# Antibody edits against a bacterial SAM hydroxide adenosyltransferase

The antibody Fv studied here covers a patch of loops, helix and strand on a bacterial SAM hydroxide adenosyltransferase, where acidic side chains lie among aromatic rings, a proline and a methionine. All structures and binding effects described are predicted by computation, not measured in a laboratory.

Target: VVELTYQKAKATKGEVKGNIPILDIQYGNVWSNISDELLNQAGIKLNDTLCVTISEGSQQKYAGKMPYVASFGDVPEGQPMVYLNSLLNVSVALNMDNFAQKHQVASGADWNIDVKKCTK

Starting design: VH: QVQLQQSAAELARPGASVKMSCKASGYTDTDTPMHWIKQRPGQGLEWIGYISPSTGFTEYNQKFRDKTTLTADKSSSTAYMQLSSLTSEDSAVYYCARVDTEEGGKMYWGQGTLVTVSA VL: QAVVTQESALTTSPGETVTLTCRSSTGAVTTSHYTNWVQEKPDHLFTGLIGGKLNRVPGVPARFSGSLIGDKAALTITGAQTEDEAIYFCALQFDRIRVFGGGTKLTVL

Numbering runs sequentially along each chain, without an antibody numbering scheme. Binder residues are marked VH or VL, and unmarked residues are the target's. Each variant is compared with the parent, the best design up to that point.

## Around Glu77 and Asp97

If the starting design acquires VH T32S, VH P53L and VL I97Q, which way does binding move?

Result: Upward, by prediction, and this variant becomes the parent. VH Ser32 grazes Glu77 as the threonine does, position 53 in CDR-H2 has no lasting target contact either way, and VL Gln97 newly brushes Met96. Such small differences do not explain the gain.

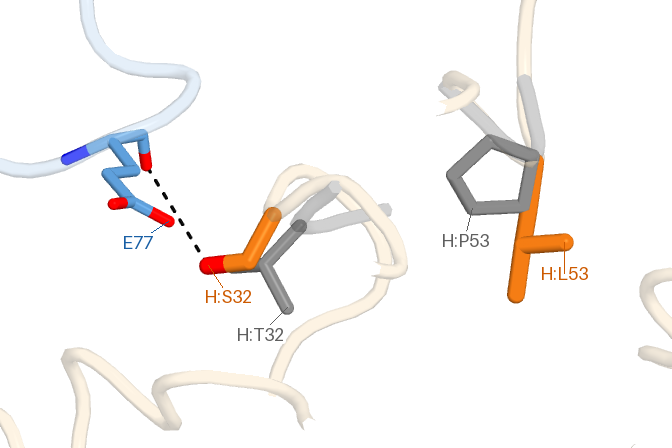
VH T32S and P53L near Glu77, with old side chains gray, new ones orange and target residues blue. Throughout, dashed lines are the polar contacts of just the one model drawn; some don't hold up in repeat predictions, and the text doesn't count them.

How does a variant with VH D31S, VH S52P and VL R98L stack up against the parent?

Result: Behind it in predicted binding. Two salt bridges disappear, VH Asp31 to Lys102 and VL Arg98 to Glu77, and proline at VH 52 has no hydroxyl to offer Asp97. A new hydrogen bond from VH Ser31 to Gln79 and some added packing apparently fail to compensate.

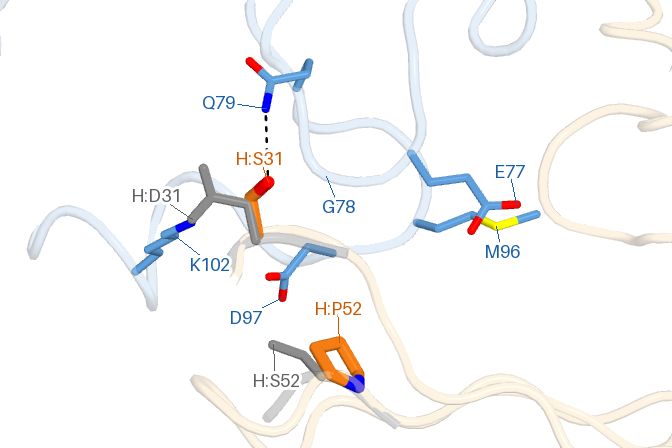
VH D31S and S52P with Glu77, Gln79, Asp97 and Lys102.

True or false: VH Y50R, VH T55N and VL Y34W together change binding very little.

Result: False; predicted binding deteriorates sharply, and the variant cannot be placed reliably on the target. In the parent, VH Tyr50 rests on Met96, VH Thr55 hydrogen-bonds to Asp97, and VL Tyr34 meets Pro76. Arginine may be a poor partner for nonpolar Met96, but the cause is unresolved.

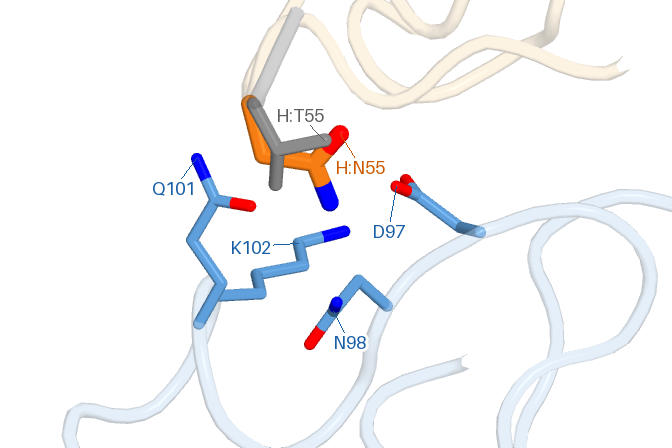
VH T55N, overlaid on the parent's pose, beside Asp97, Gln101 and Lys102.

Is a variant with VH P33D, VH T55R and VL R96V a stronger binder than the parent?

Result: No, it is predicted to be far weaker, with no trustworthy bound structure. Aspartate may bring like charge close to Glu77, where VH Pro33 packs, and arginine may do the same near Lys102. Valine also lacks the polar tip with which VL Arg96 bonds to Asn29 and the Asp97 backbone.

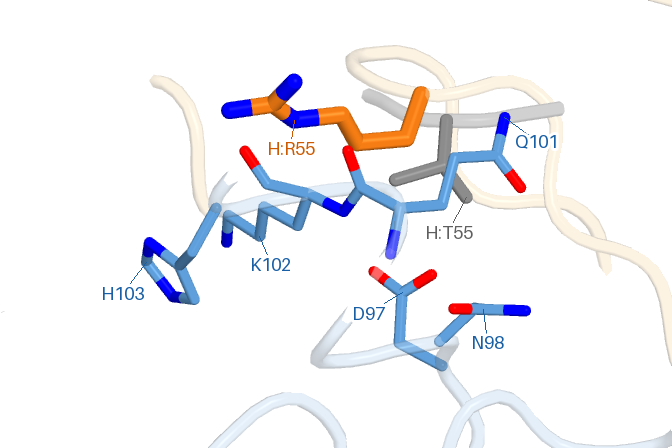
VH T55R, overlaid on the parent's pose, beside Asp97, Gln101 and Lys102.

## The edges of the site

Suppose the parent takes on VH T101N, VL T31V and VL Y34W. Where does binding go?

Result: Probably nowhere; the prediction stays flat and the parent is kept. VH Asn101 in CDR-H3 trades packing on Pro76 for a hydrogen bond to the Glu77 backbone, while VL 31 remains peripheral. VL Trp34 extends the tyrosine's Pro76 contact to Gly73 and Val75, so the larger ring can fit here.

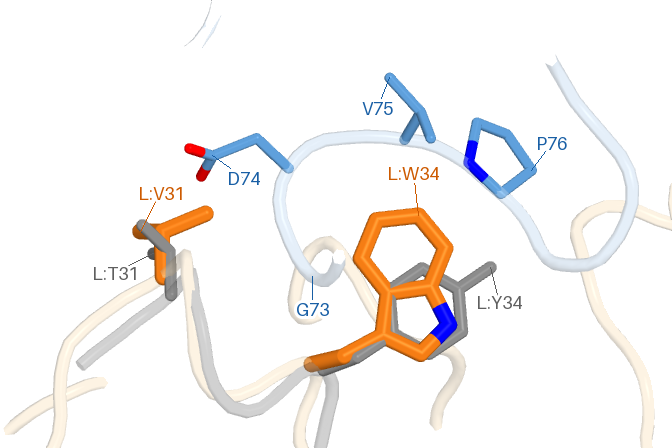
VL Y34W and T31V along Gly73, Asp74, Val75 and Pro76.

How does the combination of VH D31E, VH S32R and VH E59R compare with the parent?

Result: It falls behind in the prediction. VH Glu31 keeps the Lys102 salt bridge but leaves Gly78, VH Arg32 only skims Glu77 and Gln79, and VH Arg59 gains packing and a hydrogen bond with Tyr27. The contacts offer no clear reason for the decline.

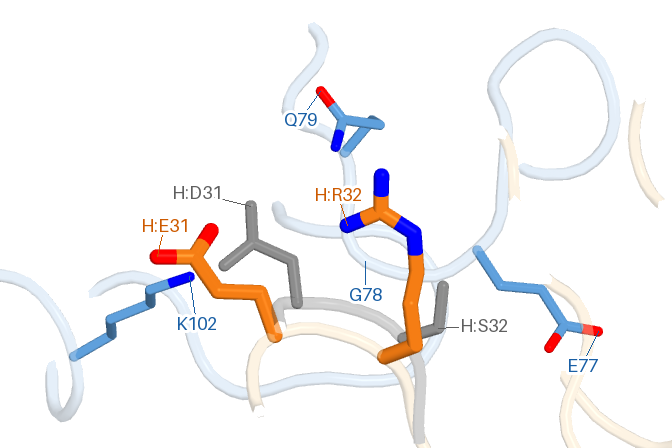
VH D31E and S32R near Glu77, Gly78, Gln79 and Lys102.

## The Tyr27 and Met96 patch

True or false: VH P33L, VH H35R and VL R96L leave binding much as it is.

Result: False; modelled binding deteriorates. VH Leu33 still packs on Glu77 and Met96, while VH Arg35 forms a salt bridge with Glu77 but gives up the histidine's packing. VL Leu96 keeps Tyr27 and reaches Met96, losing Phe72 and both of the arginine's hydrogen bonds. The bonds from VH Ser54 to Asp97 and VL Gln93 to Asn95 also go, suggesting a wider disturbance.

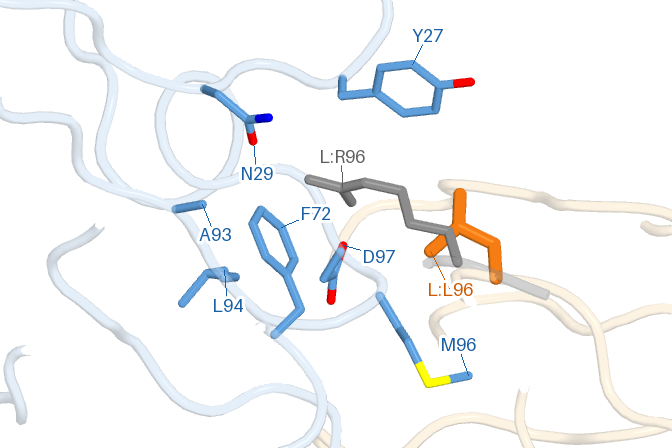
VL R96L among Tyr27, Asn29, Phe72, Met96 and Asp97.

Do VH S52T, VH F57W and VH E59S make a stronger binder?

Result: No, a much weaker one is expected, and its placement is uncertain. In the parent's CDR-H2, VH Ser52 bonds to Asp97, VH Phe57 lies against Tyr27, Asp97 and Asn98, and VH Glu59 hardly reaches Tyr27. An added methyl and a larger ring could crowd this corner.

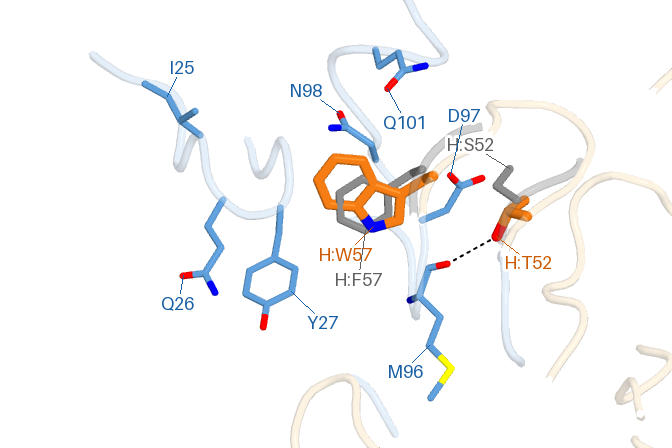
VH F57W and S52T near Tyr27, Asp97 and Asn98.

If the parent gains VH F57Y, VL D95P and VL R96I, which direction does binding take?

Result: Steeply downward, most likely. VH Tyr57 keeps Asp97 and Asn98 but loses Tyr27, and VL Pro95 drops the aspartate's faint contact with Phe72. VL Ile96 retains only Tyr27 of the arginine's partners. Thinner coverage of the two aromatic rings, together with the lost hydrogen bonds, plausibly contributes.

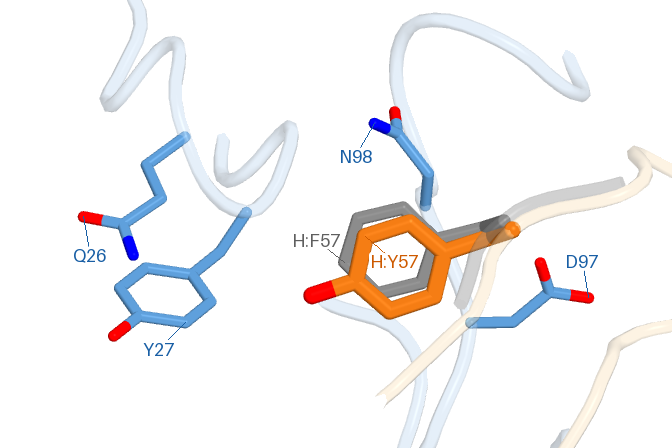
VH F57Y beside Gln26, Tyr27, Asp97 and Asn98.

Where does a variant with VH S52R, VH F57I and VL Q93E stand against the parent?

Result: Far behind it by prediction, with no dependable binding geometry. Arginine complements Asp97 in charge but may be too long for the serine's place, and isoleucine lacks the phenylalanine's flat face. VL Gln93 bonds to Asn95 and packs on Met96, where a charged glutamate may be unwelcome.

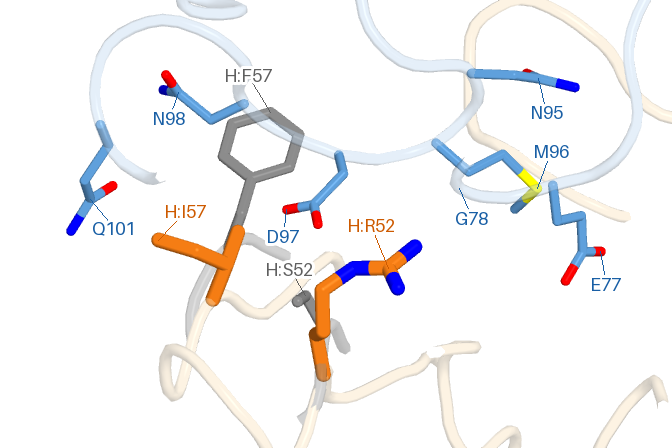
VH F57I and S52R near Met96, Asp97 and Asn98.

True or false: VH T101L, VL T31M and VL R96L make little difference to binding.

Result: False; computed binding declines. VH Leu101 keeps Pro76 and adds Gln79, and VL Met31 remains at the fringe of Gly73 and Asp74. VL Leu96 packs on Tyr27, Phe72 and Met96 but cannot bond to Asn29 or the Asp97 backbone, hinting that nonpolar contact alone does not replace the arginine.

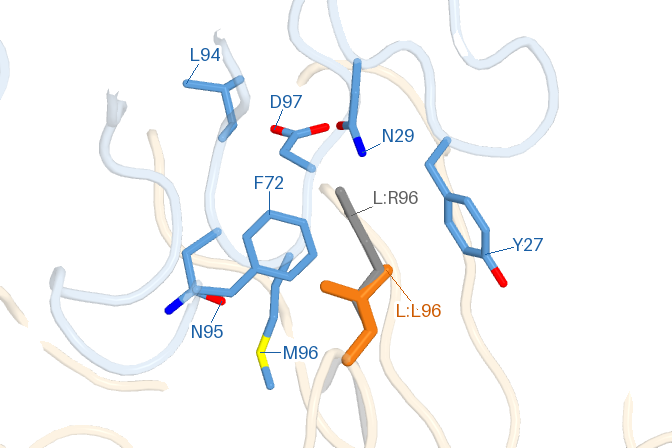
VL R96L with Tyr27, Asn29, Phe72, Met96 and Asp97.

Does a variant with VH S32R, VL S32L and VL R96A bind more strongly than the parent?

Result: No, the prediction is weaker. VH Arg32 again only brushes the target, VL Leu32 loses the serine's hydrogen bond to Asp74, and short VL Ala96 scarcely reaches Tyr27. Neighbouring contacts rearrange, and VH Ser54 releases Asp97. The lost polar links probably outweigh the scattered gains.

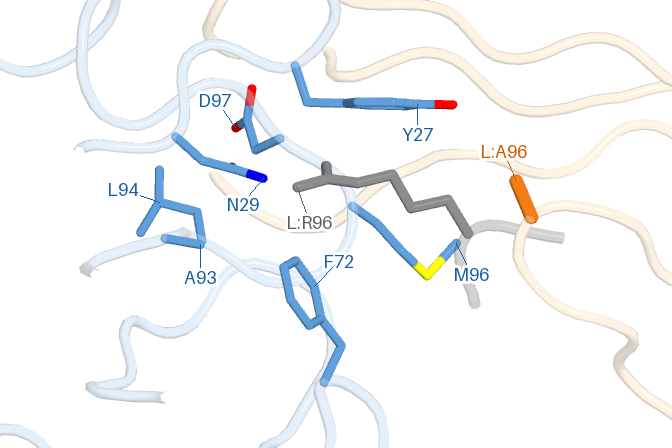
VL R96A facing Tyr27, Asn29, Phe72 and Asp97.

## From Lys102 to Pro76

With VH D31Y, VH T55L and VL Q93H added to the parent, which way does binding shift?

Result: Sharply downward, in the model. VH Tyr31 packs on Lys102 without a salt bridge. VH Leu55 keeps the backbone hydrogen bond to Gln101 but loses the bond to Asp97, as does VH Ser54. VL His93 preserves the glutamine's contacts and adds Gly73, so the VH losses are the likelier cause.

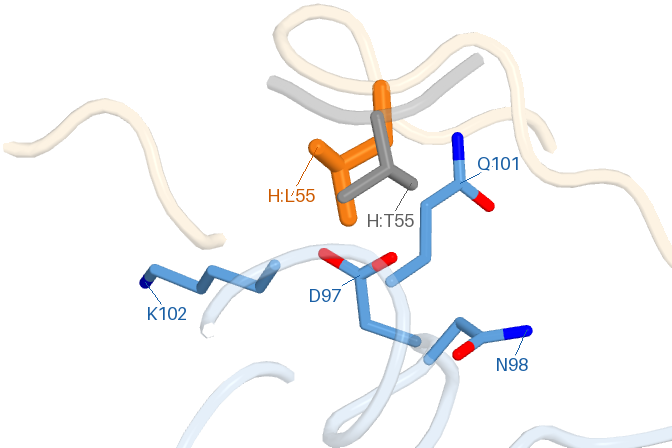
VH T55L beside Asp97, Asn98, Gln101 and Lys102.

How does a variant with VH S32G, VL S32T and VL Y34W measure up to the parent?

Result: It is predicted to trail by a wide margin. VH Gly32 loses a slight touch on Glu77, and VL Thr32 packs on Ser71 instead of bonding to Asp74. VL Trp34 covers Val75 and Pro76, much as in the earlier level variant. The missing bond or a loosened CDR-H1 may matter, though the contacts alone hardly explain so large a drop.

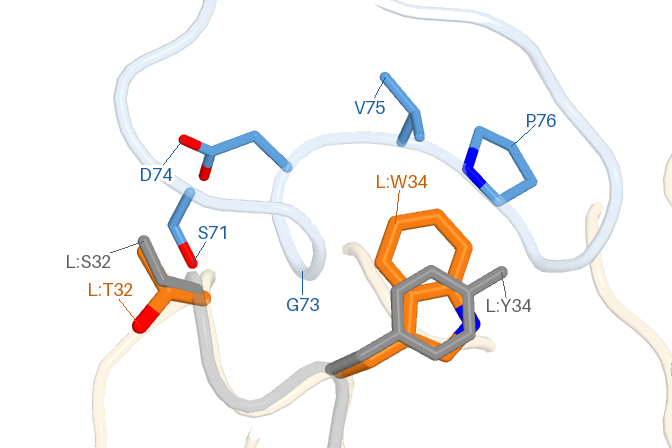
VL Y34W and S32T near Ser71, Asp74, Val75 and Pro76.

True or false: VH G105E, VL Y34S and VL D95H barely alter binding.

Result: False; predicted binding improves, and this variant becomes the parent. VH Glu105 packs on Pro76, where glycine has no steady contact, while small VL Ser34 withdraws from Pro76 and just grazes Gly73. VL His95 packs on Phe72, which the aspartate only brushes, and VH Ser32 settles against Glu77. The ring contact and the handover at Pro76 may both help, but no edit is tested alone.

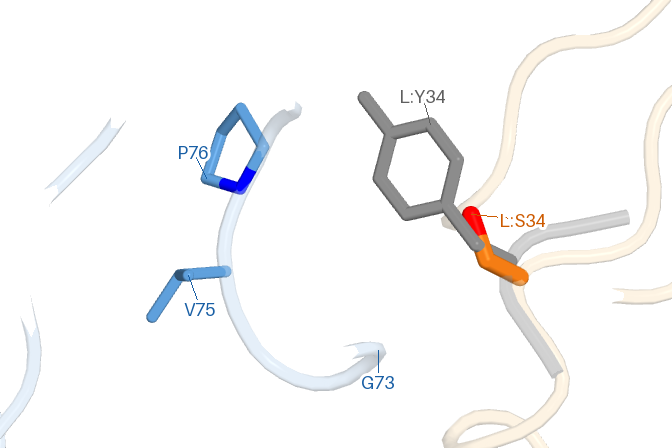
VL Y34S near Gly73, Val75 and Pro76.

Is a variant with VH P33G, VH H35L and VH E105Y stronger than this parent?

Result: No, far weaker by prediction, and no reliable complex emerges. VH Pro33 and VH His35 both pack on Glu77 and Met96 in the parent. Glycine removes the proline's ring, leucine cannot make the histidine's hydrogen bond to Glu77, and tyrosine adds bulk by Pro76. Any of these could contribute.

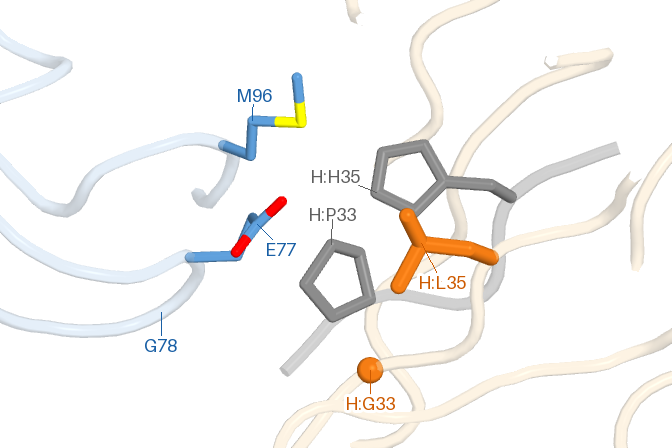
VH H35L and P33G beside Glu77, Gly78 and Met96.

## The whole interface

The best design carries VH T32S, P53L and G105E with VL Y34S, D95H and I97Q. Its interface is modelled with confidence, and its predicted binding is far better than the starting design's.

Final design: VH: QVQLQQSAAELARPGASVKMSCKASGYTDTDSPMHWIKQRPGQGLEWIGYISLSTGFTEYNQKFRDKTTLTADKSSSTAYMQLSSLTSEDSAVYYCARVDTEEGEKMYWGQGTLVTVSA VL: QAVVTQESALTTSPGETVTLTCRSSTGAVTTSHSTNWVQEKPDHLFTGLIGGKLNRVPGVPARFSGSLIGDKAALTITGAQTEDEAIYFCALQFHRQRVFGGGTKLTVL

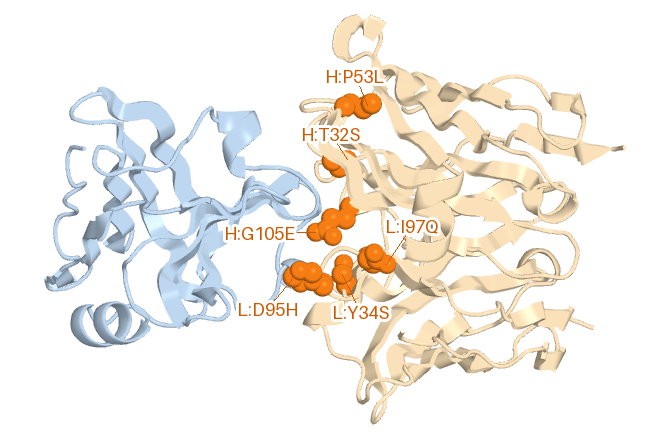
The final complex, with the target pale blue, the binder pale orange and side chains that differ from the start as orange spheres.

Because edits come in groups, preferences at single positions are inferences. The predictions favor small hydroxyl side chains at VH 52, 54 and 55 around Asp97, histidine at VH 35 and arginine at VL 98 for Glu77, and aspartate at VH 31 for Lys102. They also favor the hydrogen bonds from VL Ser32 to Asp74 and VL Gln93 to Asn95.

For packing, they favor VH Pro33 and VH Tyr50 on Met96, VH Phe57 on Tyr27, VL His95 on Phe72, and VH Thr101 and VH Glu105 on Pro76, with no need for a ring at VL 34. Arginine is preferred at VL 96, spanning Tyr27 and Phe72: every variant replacing it fares worse, although its hydrogen bonds are not evident in the final model.

The predictions argue against crowding the hydroxyls around Asp97, trading polar partners for nonpolar bulk, or adding arginine merely because an acidic residue is nearby.